# Reading the interface between a minibinder and lipoate–protein ligase

The target was lipoate–protein ligase from Chloroflexota.

Target sequence: MQTKTGILNADYKVAGGKLLRVIVSLGAEDEHRIIRSISINGDFFMHPEEAIEALEQALTGVVFQEYDVEQAVDRFFAGDVEVIGAGPLDIVHVIMHAGETPNKS

Starting minibinder sequence: QVIRGFPVTLRVEEEELDYVPVIRFVDPKGRPWLMRAFAIRREAEAEFGPSPAVIKRALARRINRRLPDMVAELAREIRARQ

Predicted complex (target, then binder):
Amino acid sequence: MQTKTGILNADYKVAGGKLLRVIVSLGAEDEHRIIRSISINGDFFMHPEEAIEALEQALTGVVFQEYDVEQAVDRFFAGDVEVIGAGPLDIVHVIMHAGETPNKS
Amino acid sequence: QVIRGFPVTLRVEEEELDYVPVIRFVDPKGRPWLMRAFAIRREAEAEFGPSPAVIKRALARRINRRLPDMVAELAREIRARQ
Repeated sequence: MQTKTGILNADYKVAGGKLLRVIVSLGAEDEHRIIRSISINGDFFMHPEEAIEALEQALTGVVFQEYDVEQAVDRFFAGDVEVIGAGPLDIVHVIMHAGETPNKS
Repeated sequence: QVIRGFPVTLRVEEEELDYVPVIRFVDPKGRPWLMRAFAIRREAEAEFGPSPAVIKRALARRINRRLPDMVAELAREIRARQ
């Protein structure tokens, strides 16, 4: 399970009841997994309108480990973006959860 | 359309065979906000099954019914952060 590659997904309900969904494509590189692409959906508001896509691009190529993902997300949210209904930690959590959940279809 | 003074645009985009309901809100300061609404998609799938054509038609109707509540939440949270 820890070393799964391919397309993985997870749903996560944040505190306060918002639902997040991540779909991530993971590839193998040496002894690591790398985010090849990622789609982040959820009932949160994000400003400006291009920010969700920019976050997805910022995560592309990141090593799929909690430290690396957290650093990328924190760096992104240090910029001029705002989120309502979810936070950076919720996003990190749902991403890492996708890599722990078996993708059976 | 305009809800409680917020311009709102709804699109149901198909990207890589996935239907992503995308809602754009403009707040009173002219700032755009985006939501890729997932919970309503889950509700439509539960009610009508996983058929893409059925889900796509149902999403617009269900989201339009929820827009006033979404705008109210956005307005409340923006005001709280001032």

Every structure and outcome here was a computed prediction, with nothing measured in a lab.

## The binder's pairing strand

The first mutant, M35I, was computed to be unfavorable relative to the starting design, which remained the running best. On the binder's fourth strand, M35 lay against target D43, F44 and F45, and isoleucine reached the same residues. The contacts therefore did not explain the result, although a flexible, unbranched methionine may have fitted this surface more comfortably.

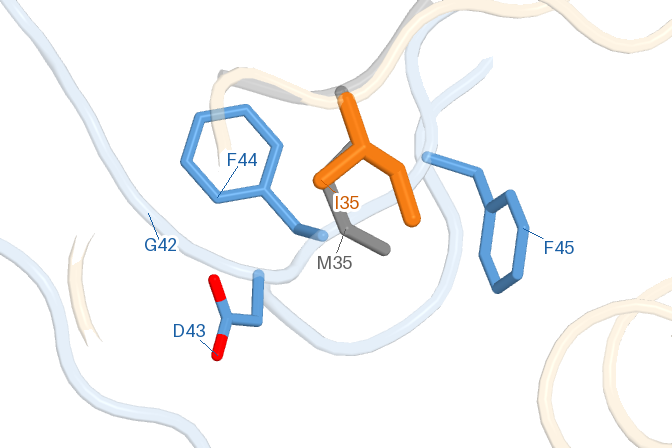
M35I beside target G42, D43, F44 and F45, with the old side chain in gray, the new one in orange and target residues in blue. Throughout, dashed lines are the polar contacts of just the one model drawn; some don't hold up in repeat predictions, and the text doesn't count them.

With R36G, the modelled interaction got weaker. Binder R36 had formed a salt bridge with target E56, hydrogen-bonded to the backbone of target I40 and rested against target N41 and I52. Glycine kept only the backbone hydrogen bond to target G42, and binder F38 and R81 also lost contacts. Backbone pairing alone apparently could not make up for the arginine's reach and charge.

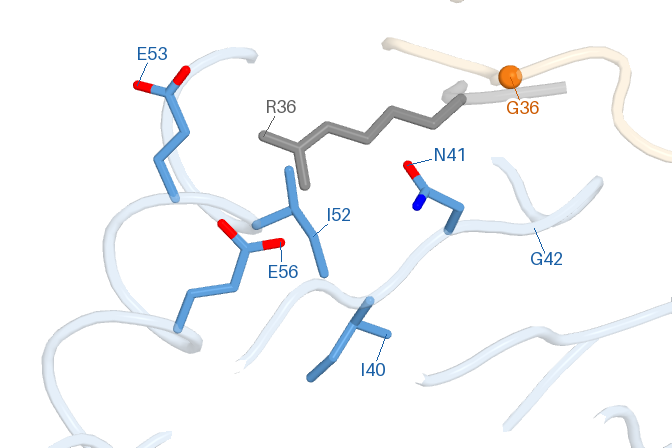
R36G with target I40, N41, G42, I52 and E56.

L34I was predicted to be severely damaging. Both residues paired their backbone with target M46 and leaned on target E49, and isoleucine even added a contact with target I52, so the contacts gave no reason for so large a loss. Isoleucine branches closer to the backbone than leucine and may have strained the local fit.

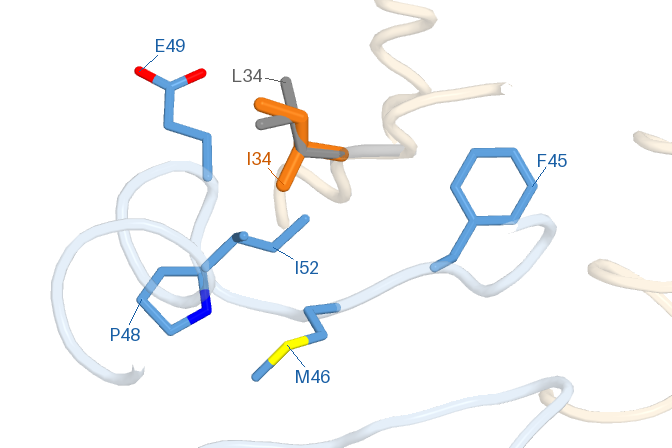
L34I near target F45, M46, E49 and I52.

## The binder's loops and the adjoining strand

I40P was computed to be favorable and became the running best. In the loop after the fourth strand, binder I40 had no steady contact, and proline only grazed target R21. The larger changes lay elsewhere: in another binder loop, E15 gained a hydrogen bond to target S39, L17 met target I23, and D18 met target R21. Meanwhile, binder F25 lost target F45, and binder F38 lost target D11 and D43. The benefit probably came from this rearranged pose.

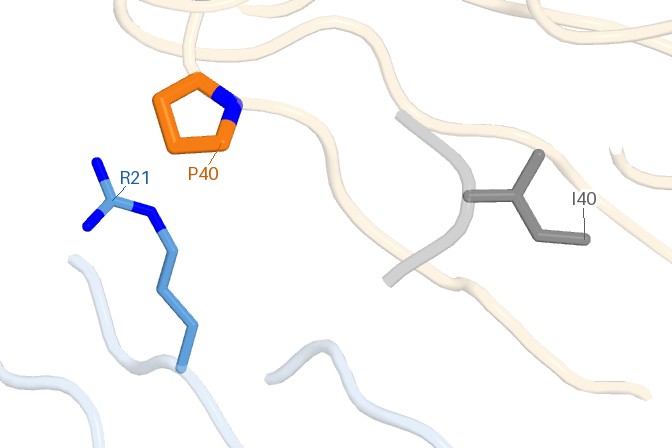
I40P beside target R21, with the old binder laid onto the new pose.

L34E, made with P40 in place, was expected to give a weaker binder. The backbone bond to target M46 survived, but leucine's packing against target E49 gave way to a close approach of two negative charges. Repulsion plausibly contributed. Since uncharged isoleucine had also fared poorly, this position seemed sensitive to shape as well.

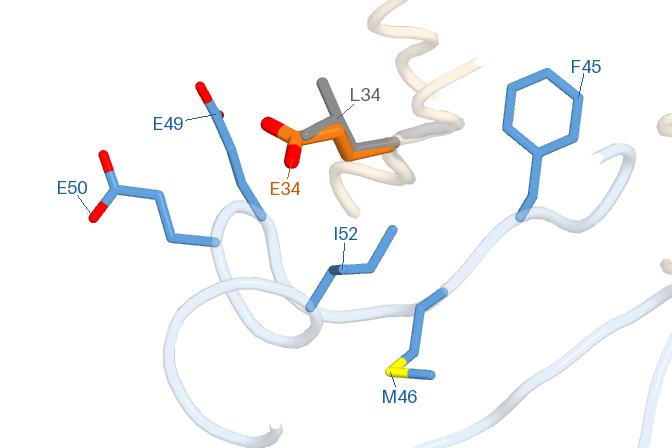
L34E near target M46, E49, E50 and I52.

The loop replacement E16D was predicted to be tolerated, with no clear change, and was not kept. Binder E16 had only brushed target I7, and the shorter aspartate had no steady partner. Neither that loss nor a new salt bridge between binder R81 and target E82 made an evident difference.

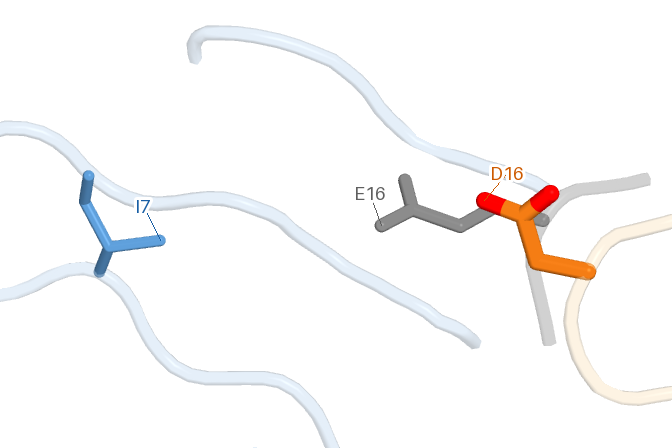
E16D beside target I7.

The modelled interaction got weaker with F38W. In the running best, binder loop residue F38 lay across target L19, L20, R21, N41 and G42. Tryptophan touched the same set, leaving the outcome unexplained by contacts. Its larger double ring may have been awkward in a space that suited a single ring.

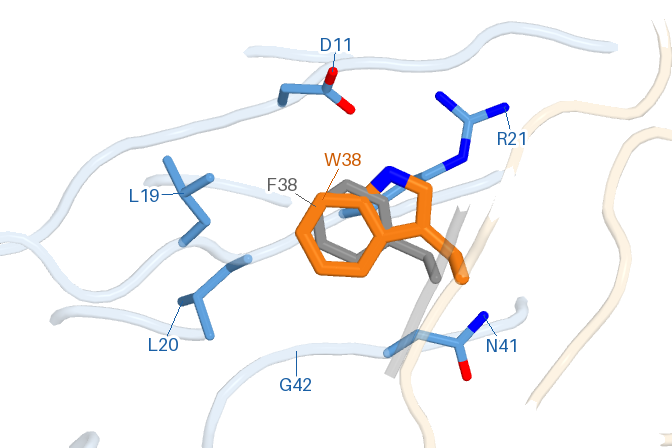
F38W among target L19, L20, R21, N41 and G42.

F38Q was computed to be unfavorable too. Of phenylalanine's partners, glutamine retained only target R21, and binder E15 lost its hydrogen bond to target S39. A flexible polar side chain probably could not cover this patch as a flat ring did. Together with tryptophan, it suggested a need for an aromatic group of limited size.

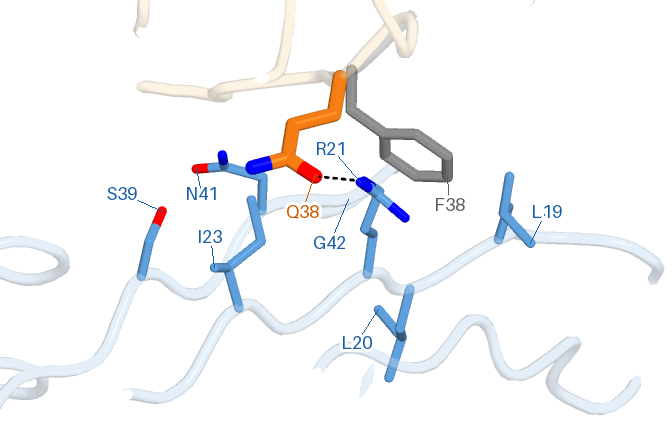
F38Q with target L19, L20, R21, S39 and N41.

A37P was predicted to be advantageous, making I40P/A37P the running best. Just past the fourth strand, binder A37 had lightly touched target N41, G42 and D43, while proline skimmed only the first two. Elsewhere, binder V20, F25 and L34 gained contacts with target N41, F45 and I52, respectively. Binder I23 lost target F45, and binder L74 and I78 lost target I84. Because proline restricts the backbone, it may have steadied the stretch between binder R36 and F38.

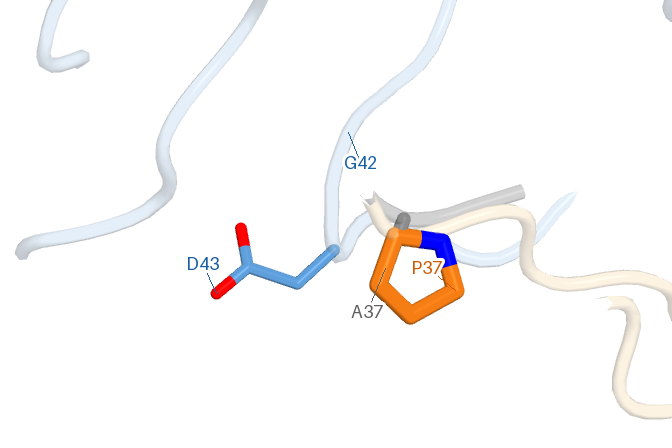
A37P beside target G42 and D43.

## The second helix and the loop around binder L17

E73D left the modelled interaction about the same, so the running best stood. On the binder's second helix, E73 formed a salt bridge with target K18 and lay against target F45. Aspartate preserved both contacts, suggesting that this site could accommodate either length of acidic side chain.

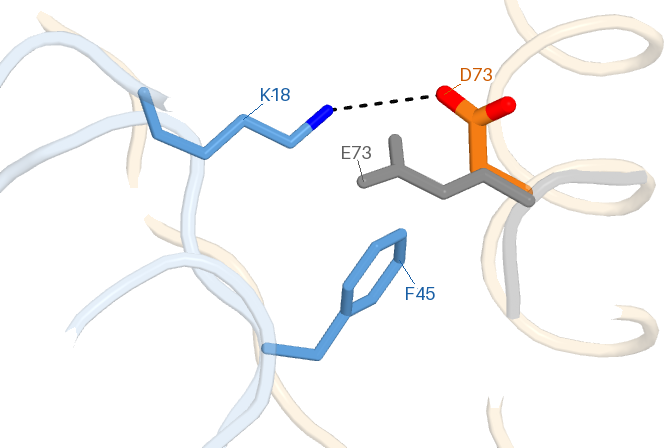
E73D with target K18 and F45.

The L17K mutant was expected to be a weaker binder. Leucine had made a hydrophobic contact with target I23, whereas lysine only grazed target N9 and R21. Binder E15 also lost its hydrogen bonds to target S39 and N41, and binder V20 lost target N41. Despite some gains elsewhere, putting a charge in place of this nonpolar contact seemed to loosen the loop's hold.

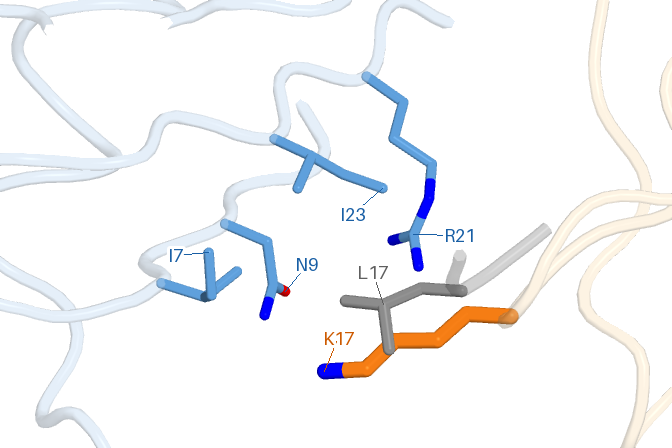
L17K near target I7, N9, R21 and I23.

R66Y, on the second helix, was predicted to be damaging. Neither arginine nor tyrosine made a steady target contact, so no direct interaction accounted for this. Binder E15 again lost its hydrogen bonds and binder F25 left target F45, while other contacts appeared, including binder L74 with target I84. An indirect change in how the binder sat was one possible cause.

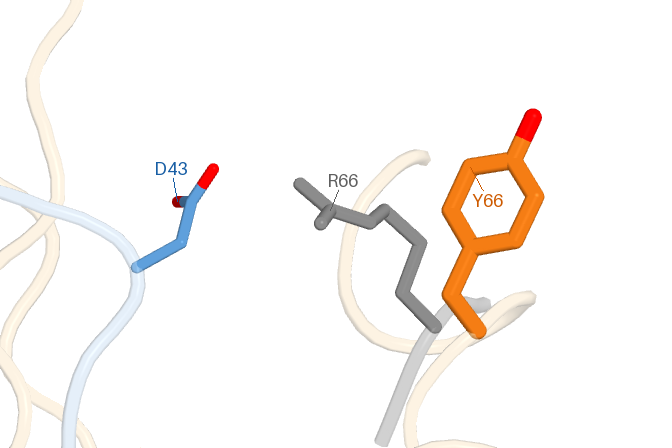
R66Y shown with target D43.

## The loop facing target R21

F38Y was computed to be about neutral and was not carried forward. Tyrosine kept the ring's contacts with target L19, L20, R21, N41 and G42 and added a hydrogen bond to target D11. This fitted a preference for a single aromatic ring. The new bond brought no clear benefit, perhaps because polar groups must give up bonds to water in order to pair.

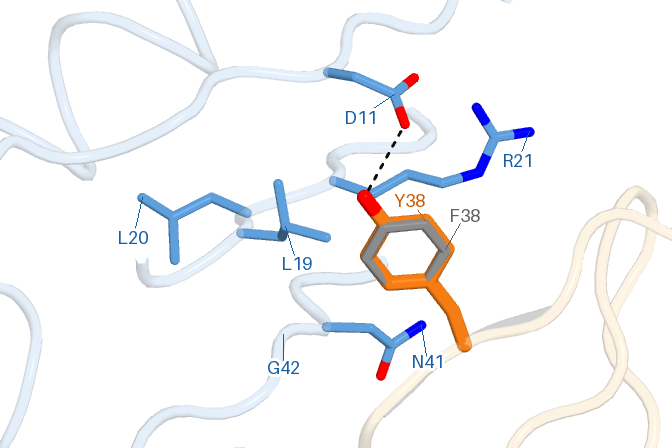
F38Y among target D11, L19, L20, R21 and N41.

P40E was predicted to be tolerated, without improving on the running best, so proline stayed. Where proline had only brushed target R21, glutamate rested against it and formed a salt bridge, but also came near the negative charge of target D11. Attraction and repulsion may have roughly cancelled.

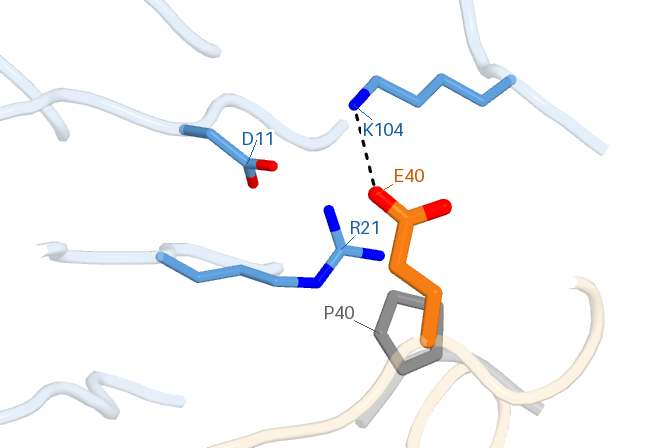
P40E near target D11 and R21.

With P40L, the modelled interaction got weaker. Leucine lost proline's light touch on target R21 and found no steady partner. Binder F38 regained its earlier contacts with target D11 and D43, while binder E15 let go of target S39 and N41, and binder L17 left target I23. This resembled the starting pose with isoleucine. Since glutamate had been tolerated, avoiding a bulky hydrophobic residue here probably mattered more than proline's rigidity.

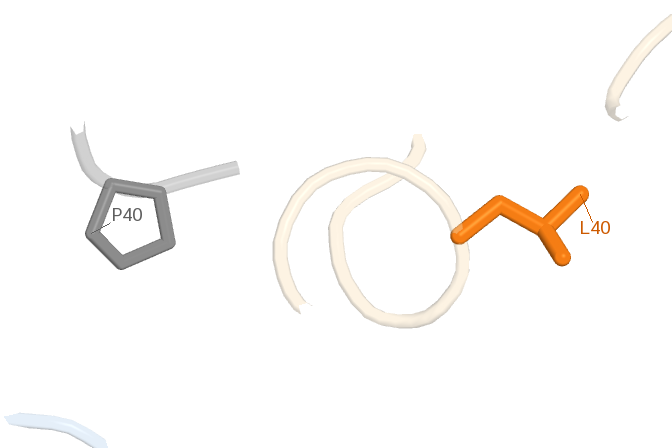
P40L with the old binder laid onto the new pose and no target residue close enough to draw.

## Polar contacts with target E49 and S39

R24Q was computed to be strongly unfavorable. From the binder's third strand, R24 had lain against target E49 and formed a salt bridge with it, while glutamine offered only a hydrogen bond. Among other shifts, binder L34 lost target I52 and binder E73 lost target F45. A neutral hydrogen-bond donor appeared to be a poor substitute for a long, positively charged side chain beside this glutamate.

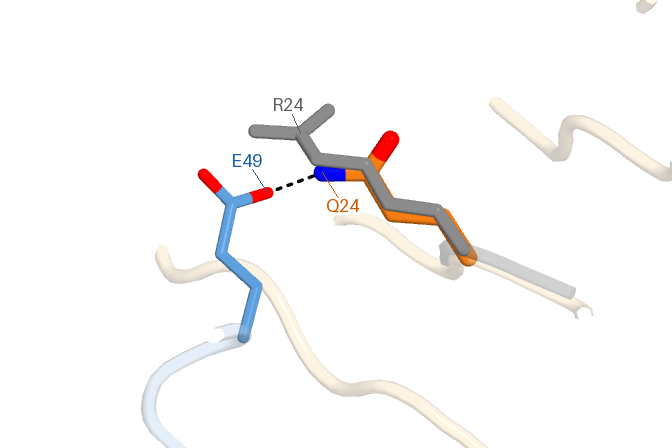
R24Q beside target E49.

E15D left the modelled interaction essentially unchanged and was not adopted. Binder E15 had hydrogen-bonded to target S39 and N41, whereas the shorter aspartate made only glancing contact with those residues and target I23. These bonds had also vanished in several unfavorable mutants, but this result suggested that their loss had been a sign of a shifted loop more than a cause of the decline.

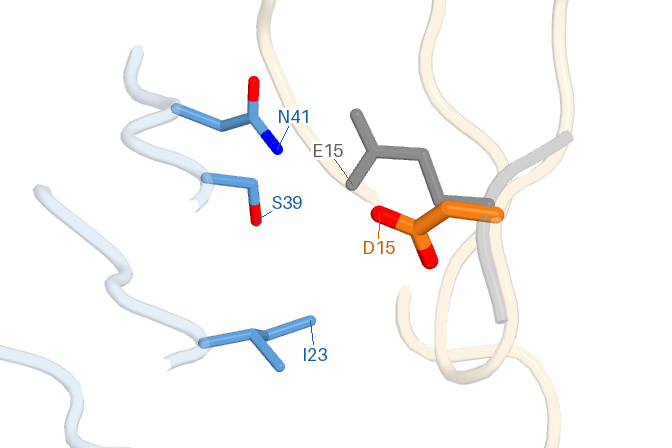
E15D near target I23, S39 and N41.

## The whole interface

The best design overall was I40P/A37P, which was expected to be a much stronger binder than the starting design and had a confidently predicted interface. Each proline had been favorable when added, although both scarcely touched the target.

Final sequence: QVIRGFPVTLRVEEEELDYVPVIRFVDPKGRPWLMRPFAPRREAEAEFGPSPAVIKRALARRINRRLPDMVAELAREIRARQ

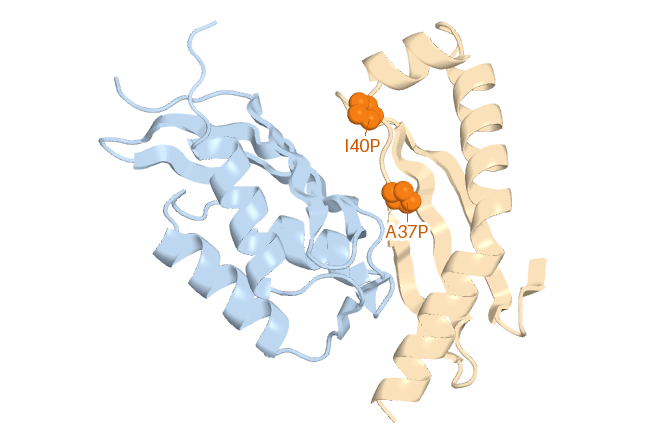
The final complex, with the target in pale blue, the binder in pale orange and the side chains changed by I40P/A37P as orange spheres.

The predictions favored a binder whose fourth strand paired its backbone with target G42 and M46 and carried leucine at 34, methionine at 35 and arginine at 36. Binder R36 and R24 supplied positive charges for target E56 and E49, respectively. Binder W33 also spanned a broad patch including target F45, H47 and I84, although it was never varied.

In the binder's loops, the predictions favored phenylalanine or tyrosine at 38, hydrophobic leucine at 17 against target I23, proline at 37, and proline or glutamate at 40. Either acidic residue served at binder positions 15, 16 and 73.

The replacements most worth avoiding were L34I and R24Q, both predicted to weaken binding greatly. The predictions also argued against an acid at binder position 34, isoleucine at 35, glycine at 36, tryptophan or glutamine at 38, lysine at 17, a bulky hydrophobic residue at 40, and tyrosine at 66.